Engineer: The target is a TusA family sulfurtransferase from an unclassified Bartonella: MAGFLKPIIYDLRGLKCPMPILKTARRLKNLASGDRLTILSDDPLAEQDFKDLCCKYHLKFDYHHRTGHIAFTIIVT

The starting binder is a nanobody: QVQLQESGGGLVQPGGSLRLSCAASGSISDFLLMGWYRQPPGKQREWVATISYRGRIHYADSVKGRFAISRDNAKNTVYLQMNDLKPEDTAVYYCNALDLDGESWGQGTQVTVSS

The predicted pose of the binder on its target:
Amino acid sequence: MAGFLKPIIYDLRGLKCPMPILKTARRLKNLASGDRLTILSDDPLAEQDFKDLCCKYHLKFDYHHRTGHIAFTIIVT
Amino acid sequence: QVQLQESGGGLVQPGGSLRLSCAASGSISDFLLMGWYRQPPGKQREWVATISYRGRIHYADSVKGRFAISRDNAKNTVYLQMNDLKPEDTAVYYCNALDLDGESWGQGTQVTVSS
Repeated sequence: MAGFLKPIIYDLRGLKCPMPILKTARRLKNLASGDRLTILSDDPLAEQDFKDLCCKYHLKFDYHHRTGHIAFTIIVT
Repeated sequence: QVQLQESGGGLVQPGGSLRLSCAASGSISDFLLMGWYRQPPGKQREWVATISYRGRIHYADSVKGRFAISRDNAKNTVYLQMNDLKPEDTAVYYCNALDLDGESWGQGTQVTVSS
């Protein structure tokens, strides 16, 4: 319930592939349906990995490019 | 969960090669990531290489150009070809499979690189 009010922020800046996707998958395992996880990543290869993860598991997502990183939000279903 | 069993470890001289295998009890195409980790003596387990379900491959810097990960979906097996082995590669090597539903580890296979 509280997940819709405020997303969980997971700062993975400074990590290179495949660490952002590994840590994201492990973090998602422990979240409940309806939770929102926002990952911060500055590895330019991570965006496609996050999209691939969401496609594989049919998760809704959005993302925004920020100065020097991406903020990628996944909605746990 | 899928069962993972590593094989192919052993004692080898510096500069030598070994090929590790990780046999899975089920389909490896179902995992998001499969990979190899190692635990050197007295140290924490560290990442070595991964291969994603779409075939993206990544290596730790310490093994790039010497190690090659691959998979054979028909045999449900992931491999780690290790070339130009060095004493610092001595470790127990573990196979890993990661999915949102679970994470599986093998029991490990010892690799010892010594003169």

Where does it sit?

Analyst: Against a mostly helical face. The target offers nonpolar surface at P18, M19, I21, L22, A25, L28, L53 and Y57, positive charge at R26, K29 and K56, and an acidic patch at D49 and D52. Numbering is sequential along each chain, not by an antibody scheme. All structures here, and all gains or losses in binding, are computed rather than measured.

Engineer: In the binder, CDR2's Y53 touches target D52 and K56 and hydrogen-bonds to D52's backbone, while CDR3's L98 rests on target L22, A25 and R26. What happens to binding with Y53F and L98R?

Analyst: Little, by prediction. F53 keeps the packing without the hydrogen bond, and R98 brings positive charge near target R26. The contacts don't explain why this is tolerated.

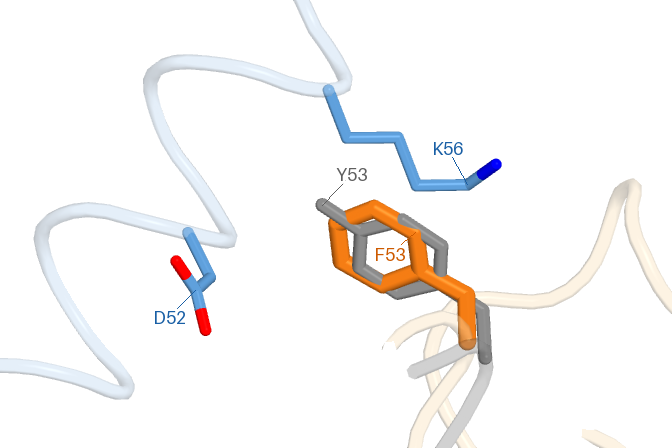
Y53F beside target D52 and K56, with the old side chain gray, the new one orange and target residues blue. Here and below, any dashes link polar atoms that lie close in one sampled model; the text goes by what most predictions agree on, which may be fewer bonds.

Engineer: CDR1's D30 makes a backbone hydrogen bond with target K56, and CDR3's L100 touches target A25, L28 and Y57. Does D30E with L100Y enhance binding?

Analyst: No, predicted binding is about the same. E30 keeps its bond. Y100 gives up target A25 and L28 but adds a backbone hydrogen bond with Y57, perhaps an even trade.

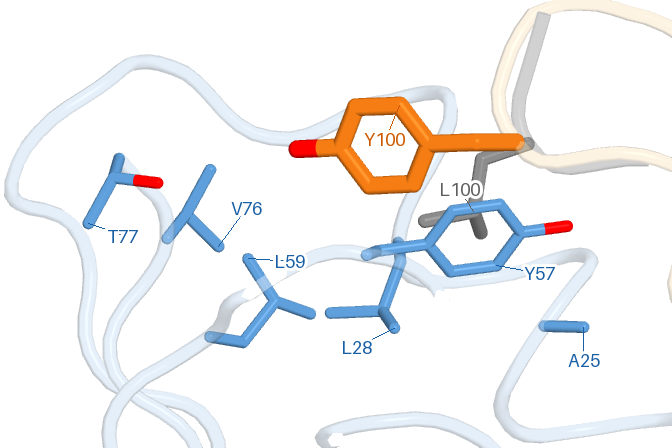
L100Y with target A25, L28, Y57 and L59.

Engineer: In CDR2, R56 touches target Q48 and forms salt bridges with D49 and D52, while H58 lies against target C17 and P18. With R56V and H58F, is binding stronger or weaker?

Analyst: Neither; it is predicted about equal. V56 makes no lasting contact, and F58 keeps the ring's packing. The bridges may be worth little, or phenylalanine may offset their loss.

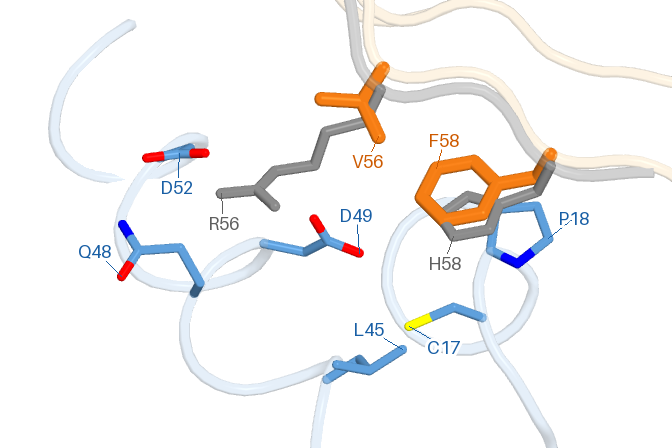
R56V and H58F with target C17, P18, Q48, D49 and D52.

Engineer: CDR2's R54 forms a salt bridge with target D52. Is R54E an improvement or a regression against the incumbent, our best design so far?

Analyst: Neither; it is modelled on par. E54 still touches target D52, though the bridge and binder Y53's hydrogen bond disappear. Neither seems essential here.

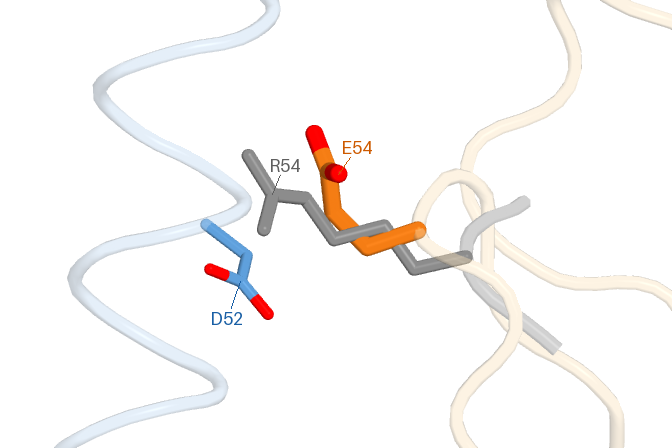
R54E beside target D52.

Engineer: Should we expect improvement from Y53E, replacing the ring against target D52 and K56?

Analyst: No, expect no meaningful change. E53 leaves target D52 and forms a salt bridge with K56, which may compensate.

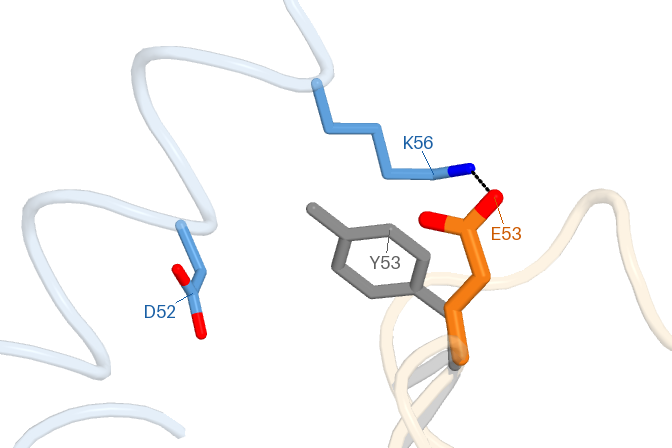
Y53E beside target D52 and K56.

Engineer: CDR1's L32 nestles against target L53, K56 and Y57. How does L32M rank when paired with Y53F, which removes the hydroxyl bonded to target D52?

Analyst: Level with the incumbent in predicted binding. M32 keeps leucine's partners and reaches target I21, while F53 again packs without the bond. Methionine probably serves as a similar nonpolar filler.

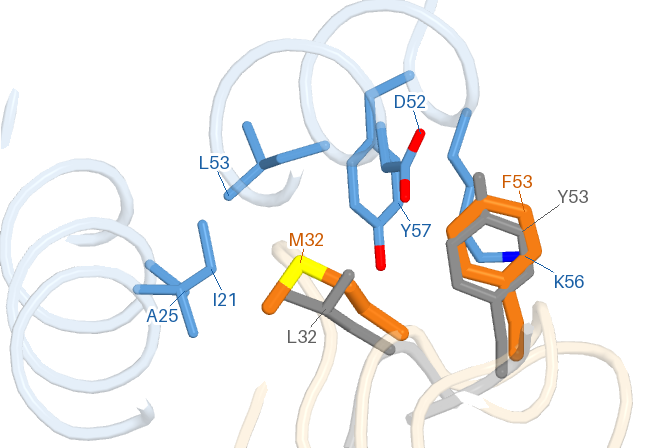
L32M and Y53F with target I21, D52, L53, K56 and Y57.

Engineer: What happens with Y53W and L100K, changing the ring on target D52 and K56 and the leucine on target A25, L28 and Y57?

Analyst: Predicted binding hardly moves. W53 keeps the hydrogen bond and touches target C55 and K56. K100 retains only target Y57, adding a backbone bond. New hydrogen bonds from binder S29 to target K56 and binder R56 to target L45 may balance the lost packing.

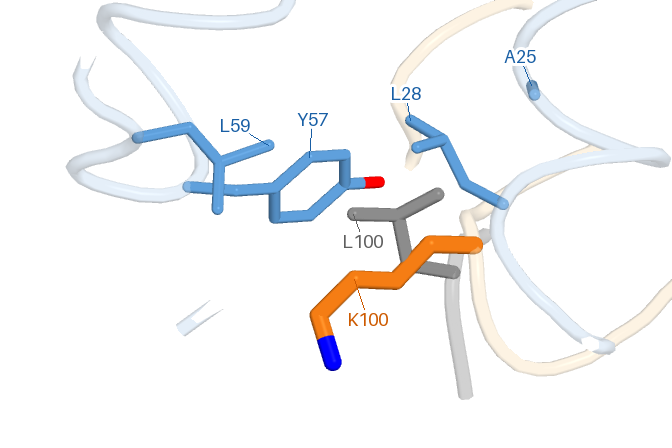
L100K with target A25, L28, Y57 and L59.

Engineer: CDR3's E103 forms a salt bridge with target R26, and binder L32 lies on target L53, K56 and Y57. Does L32Q with E103S enhance binding?

Analyst: No, predicted binding falls sharply. The variant cannot be placed reliably, so its contacts are unknown. A polar amide may suit leucine's nonpolar surroundings poorly, but neither substitution is isolated.

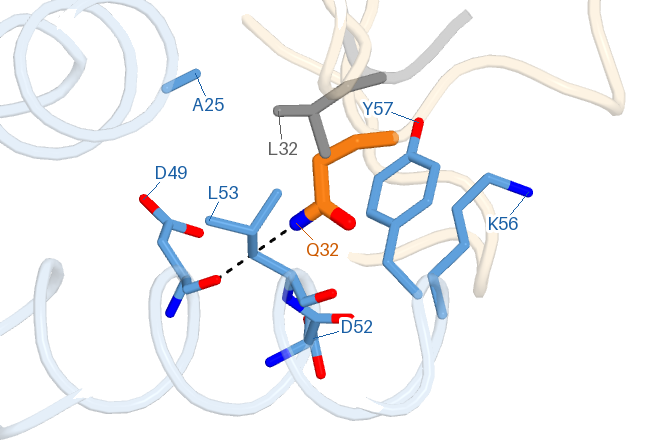
L32Q with target L53, K56 and Y57.

Engineer: Is binding stronger or weaker with E103L alone, removing that bridge to target R26?

Analyst: About equal, as modelled. L103 settles against target L22, while binder S29 and S52 gain hydrogen bonds with target K56 and D52 respectively. The bridge looks replaceable, which casts more suspicion on L32Q.

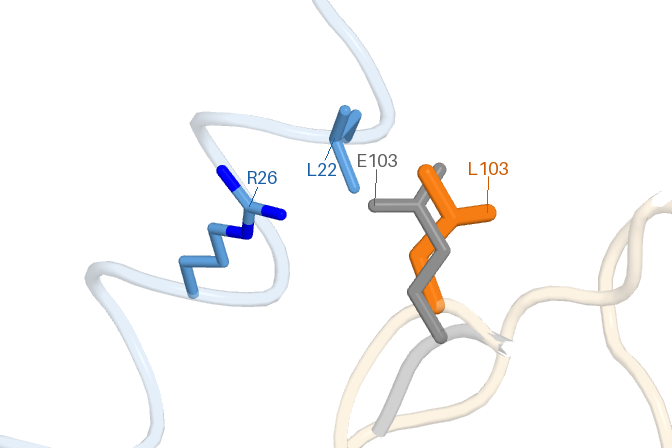
E103L near target L22 and R26, with the old binder laid onto the new pose.

Engineer: CDR3's D101 and G102 only graze target K29. Is D101E with G102S an improvement or a regression?

Analyst: A predicted improvement, and both substitutions enter the incumbent. E101 and S102 still only graze that lysine, so the contacts don't explain the gain or show which matters.

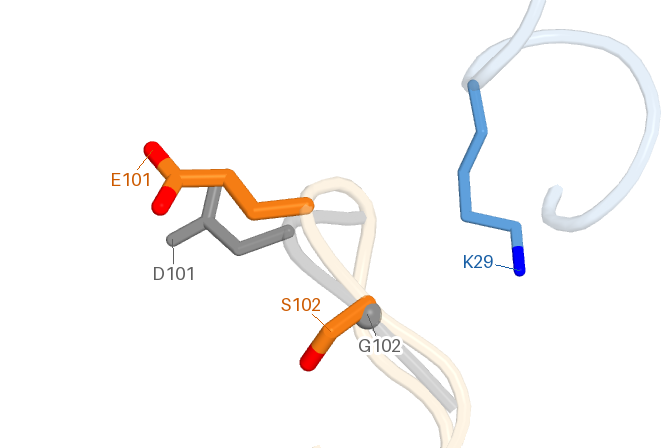
D101E and G102S near target K29.

Engineer: Binder L98 now touches target A25 and R26. Should we expect L98F to help?

Analyst: No, expect much the same binding. F98 keeps both partners, so the ring apparently adds little. Binder D61 gains a salt bridge with target K16, and binder D99 a hydrogen bond with target Y57, without evident benefit.

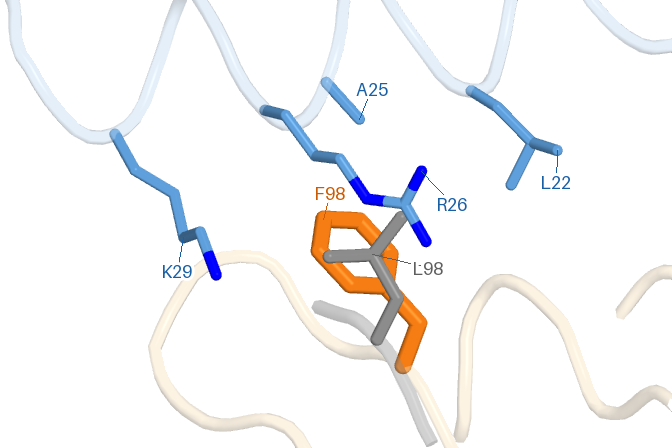
L98F with target L22, A25, R26 and K29.

Engineer: Binder H58 rests on target C17 and P18. Where does H58Y rank?

Analyst: Far above the incumbent in predicted binding, so it is carried forward. Y58 keeps those contacts and both touches and hydrogen-bonds to target D49, although binder R54 loses its bridge to target D52. The hydroxyl is the likely reason: phenylalanine lacks it and brought no gain, albeit alongside R56V.

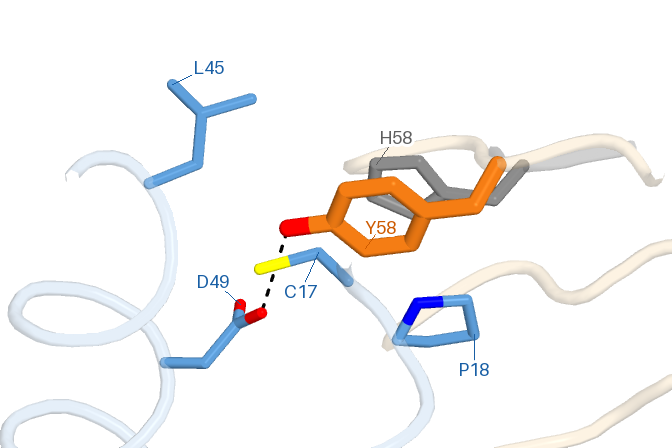
H58Y with target C17, P18, L45 and D49.

Engineer: CDR1's F31 just brushes target K56, and binder R54 leans on target D52. What happens with F31I and R54K?

Analyst: Predicted binding improves, and this variant becomes the incumbent. Both new residues keep the old contacts, while binder D99 gains a hydrogen bond with target Y57. The benefit may be indirect, and neither substitution can take sole credit.

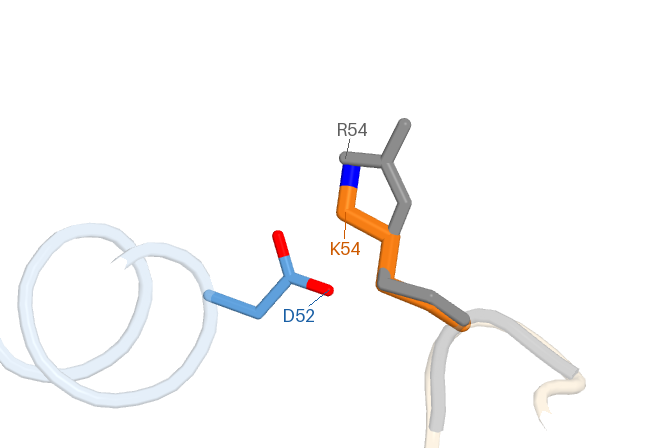
R54K beside target D52.

Engineer: Binder Y53 still engages target D52 and K56, and binder L98 touches target L22, A25 and R26. Does Y53E with L98Y enhance binding?

Analyst: No, it greatly reduces predicted binding. E53 scarcely reaches target K56, and Y98 holds only target A25, bonding to its backbone. Binder D30's backbone bond shifts to target Y57, binder D99 loses its bond, and binder L100 leaves target A25. Y53E alone was tolerated earlier, so L98Y, the pairing or the changed background may be unsettling the loops.

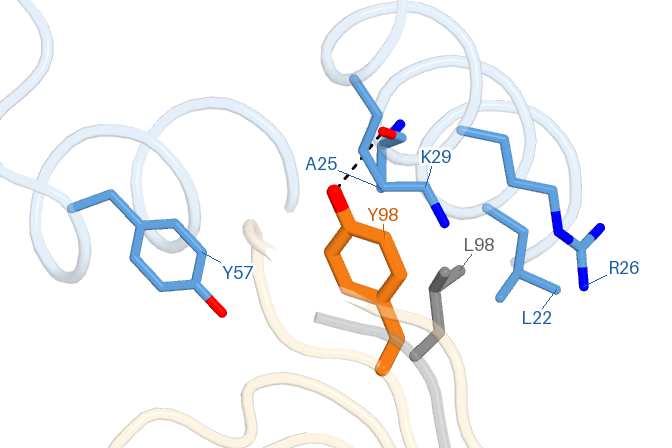
L98Y with target L22, A25, R26, K29 and Y57.

Engineer: Binder K54 touches target D52, and binder S102 skims target K29. Stronger or weaker with K54E and S102H?

Analyst: Weaker, by prediction. E54 puts negative charge beside target D52, while H102 stays peripheral. Binder D30 and D99 change as in the previous variant, and binder L32 loses target K56. Repulsion is plausible, but R54E was neutral earlier, so the background or S102H may matter.

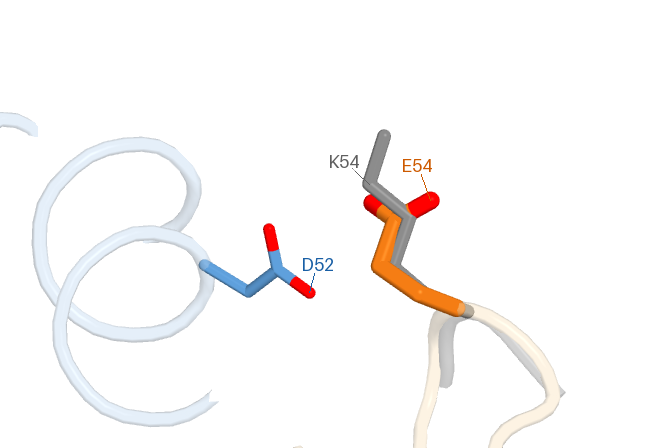
K54E beside target D52.

Engineer: Binder D30 has its backbone bond with target K56. Is D30S an improvement or a regression?

Analyst: Neither; it is predicted on par. S30 keeps the bond, and binder R56 adds packing against target D49. A backbone interaction should depend little on the side chain, which fits D30E too.

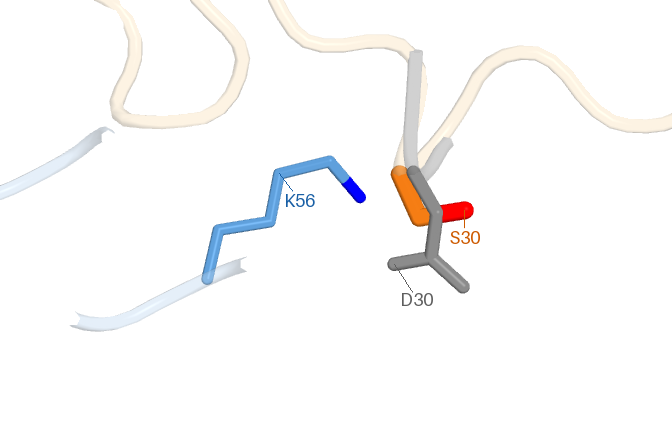
D30S beside target K56.

Engineer: CDR1's L33 sits against target I21 and L22. Should we expect L33Y to improve the binder?

Analyst: No, expect a decline. Y33 keeps both partners, but binder T50 and Y53 lose packing against target P18 and D52 respectively, and binder L100 loses a backbone bond with target Y57. Gains, including a bridge from binder K54 to target D52, apparently fall short. The larger ring may nudge the interface out of position.

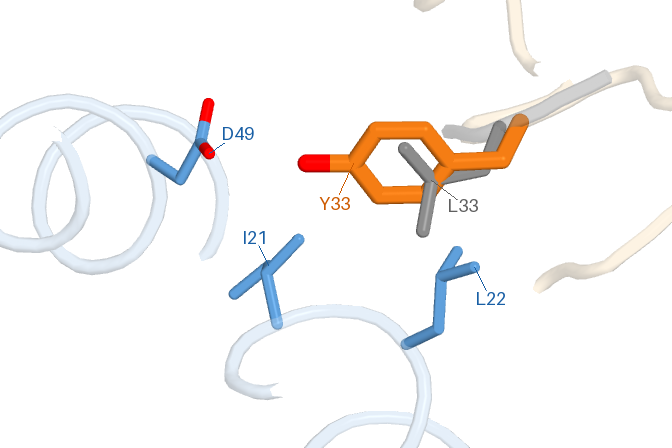
L33Y with target I21, L22 and D49.

Engineer: How does L33F with D99N rank, changing that leucine on target I21 and L22 and the aspartate bonded to target Y57?

Analyst: Far below the incumbent in predicted binding. F33 keeps its neighbours, but N99 loses the bond, and binder R56 and Y58 lose packing against target Q48 and D49 respectively. Bulk at 33 may again be disruptive, though its share is not isolated.

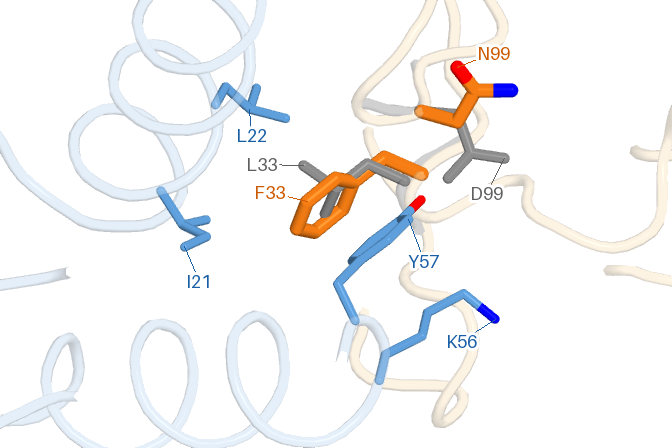
L33F and D99N with target I21, L22, K56 and Y57.

Engineer: Binder L100 now touches target A25, L28, L53 and Y57, with a backbone bond to Y57. What happens with L100Y alone?

Analyst: Predicted binding weakens. Y100 keeps the bond and reaches target L59 but loses A25 and L53. Earlier, alongside D30E, that bond was a gain. Leucine now has it already, so tyrosine may offer too little for the lost packing.

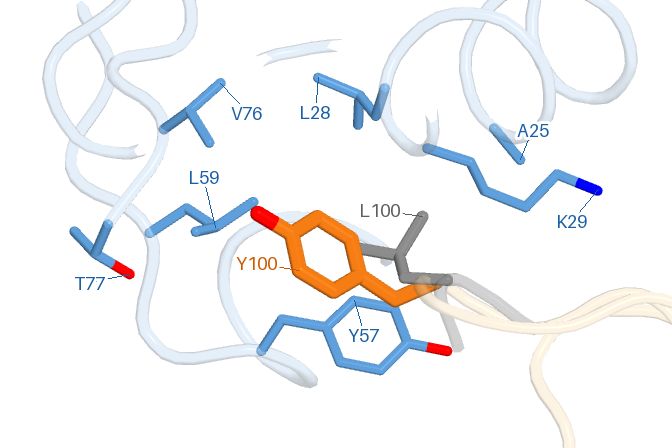
L100Y with target A25, L28, K29, Y57 and L59.

Engineer: Which design is best overall?

Analyst: The one carrying F31I, R54K, H58Y, D101E and G102S, which has a confidently modelled interface and far better predicted binding than the start: QVQLQESGGGLVQPGGSLRLSCAASGSISDILLMGWYRQPPGKQREWVATISYKGRIYYADSVKGRFAISRDNAKNTVYLQMNDLKPEDTAVYYCNALDLESESWGQGTQVTVSS

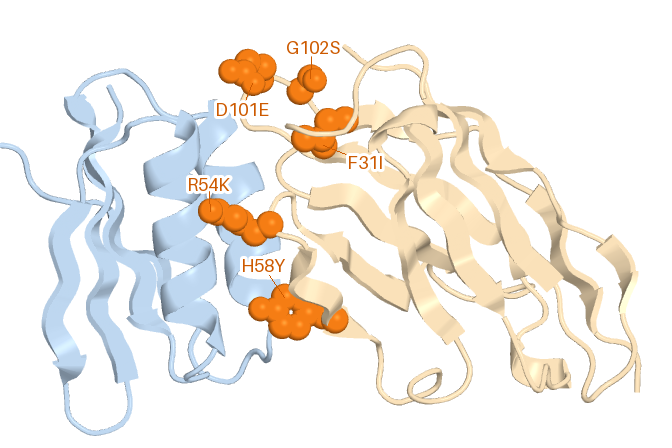
The final complex, with the target pale blue, the binder pale orange and side chains that differ from the start as orange spheres.

Engineer: What does this target want from a binder?

Analyst: Most clearly, the predictions favor tyrosine at binder position 58, with its ring on target C17 and P18 and a hydrogen bond to D49. They also favor nonpolar side chains without rings on the helices: leucine or methionine at 32 against target L53 and Y57, leucine at 33 against target I21 and L22, and leucine at 100 against target A25, L28, L53 and Y57.

Around these, they support keeping binder D99 bonded to target Y57, and the binder pairs I31 with K54 and E101 with S102. Framework Y37 and W47 contact the target but were never varied. Binder positions 30, 53, 98 and 103 each tolerate some change alone.

They disfavor aromatic bulk at 33, tyrosine at 100 in the final setting, and the combinations L32Q with E103S, Y53E with L98Y, and K54E with S102H. A substitution that looks harmless in one design can cost predicted binding in another.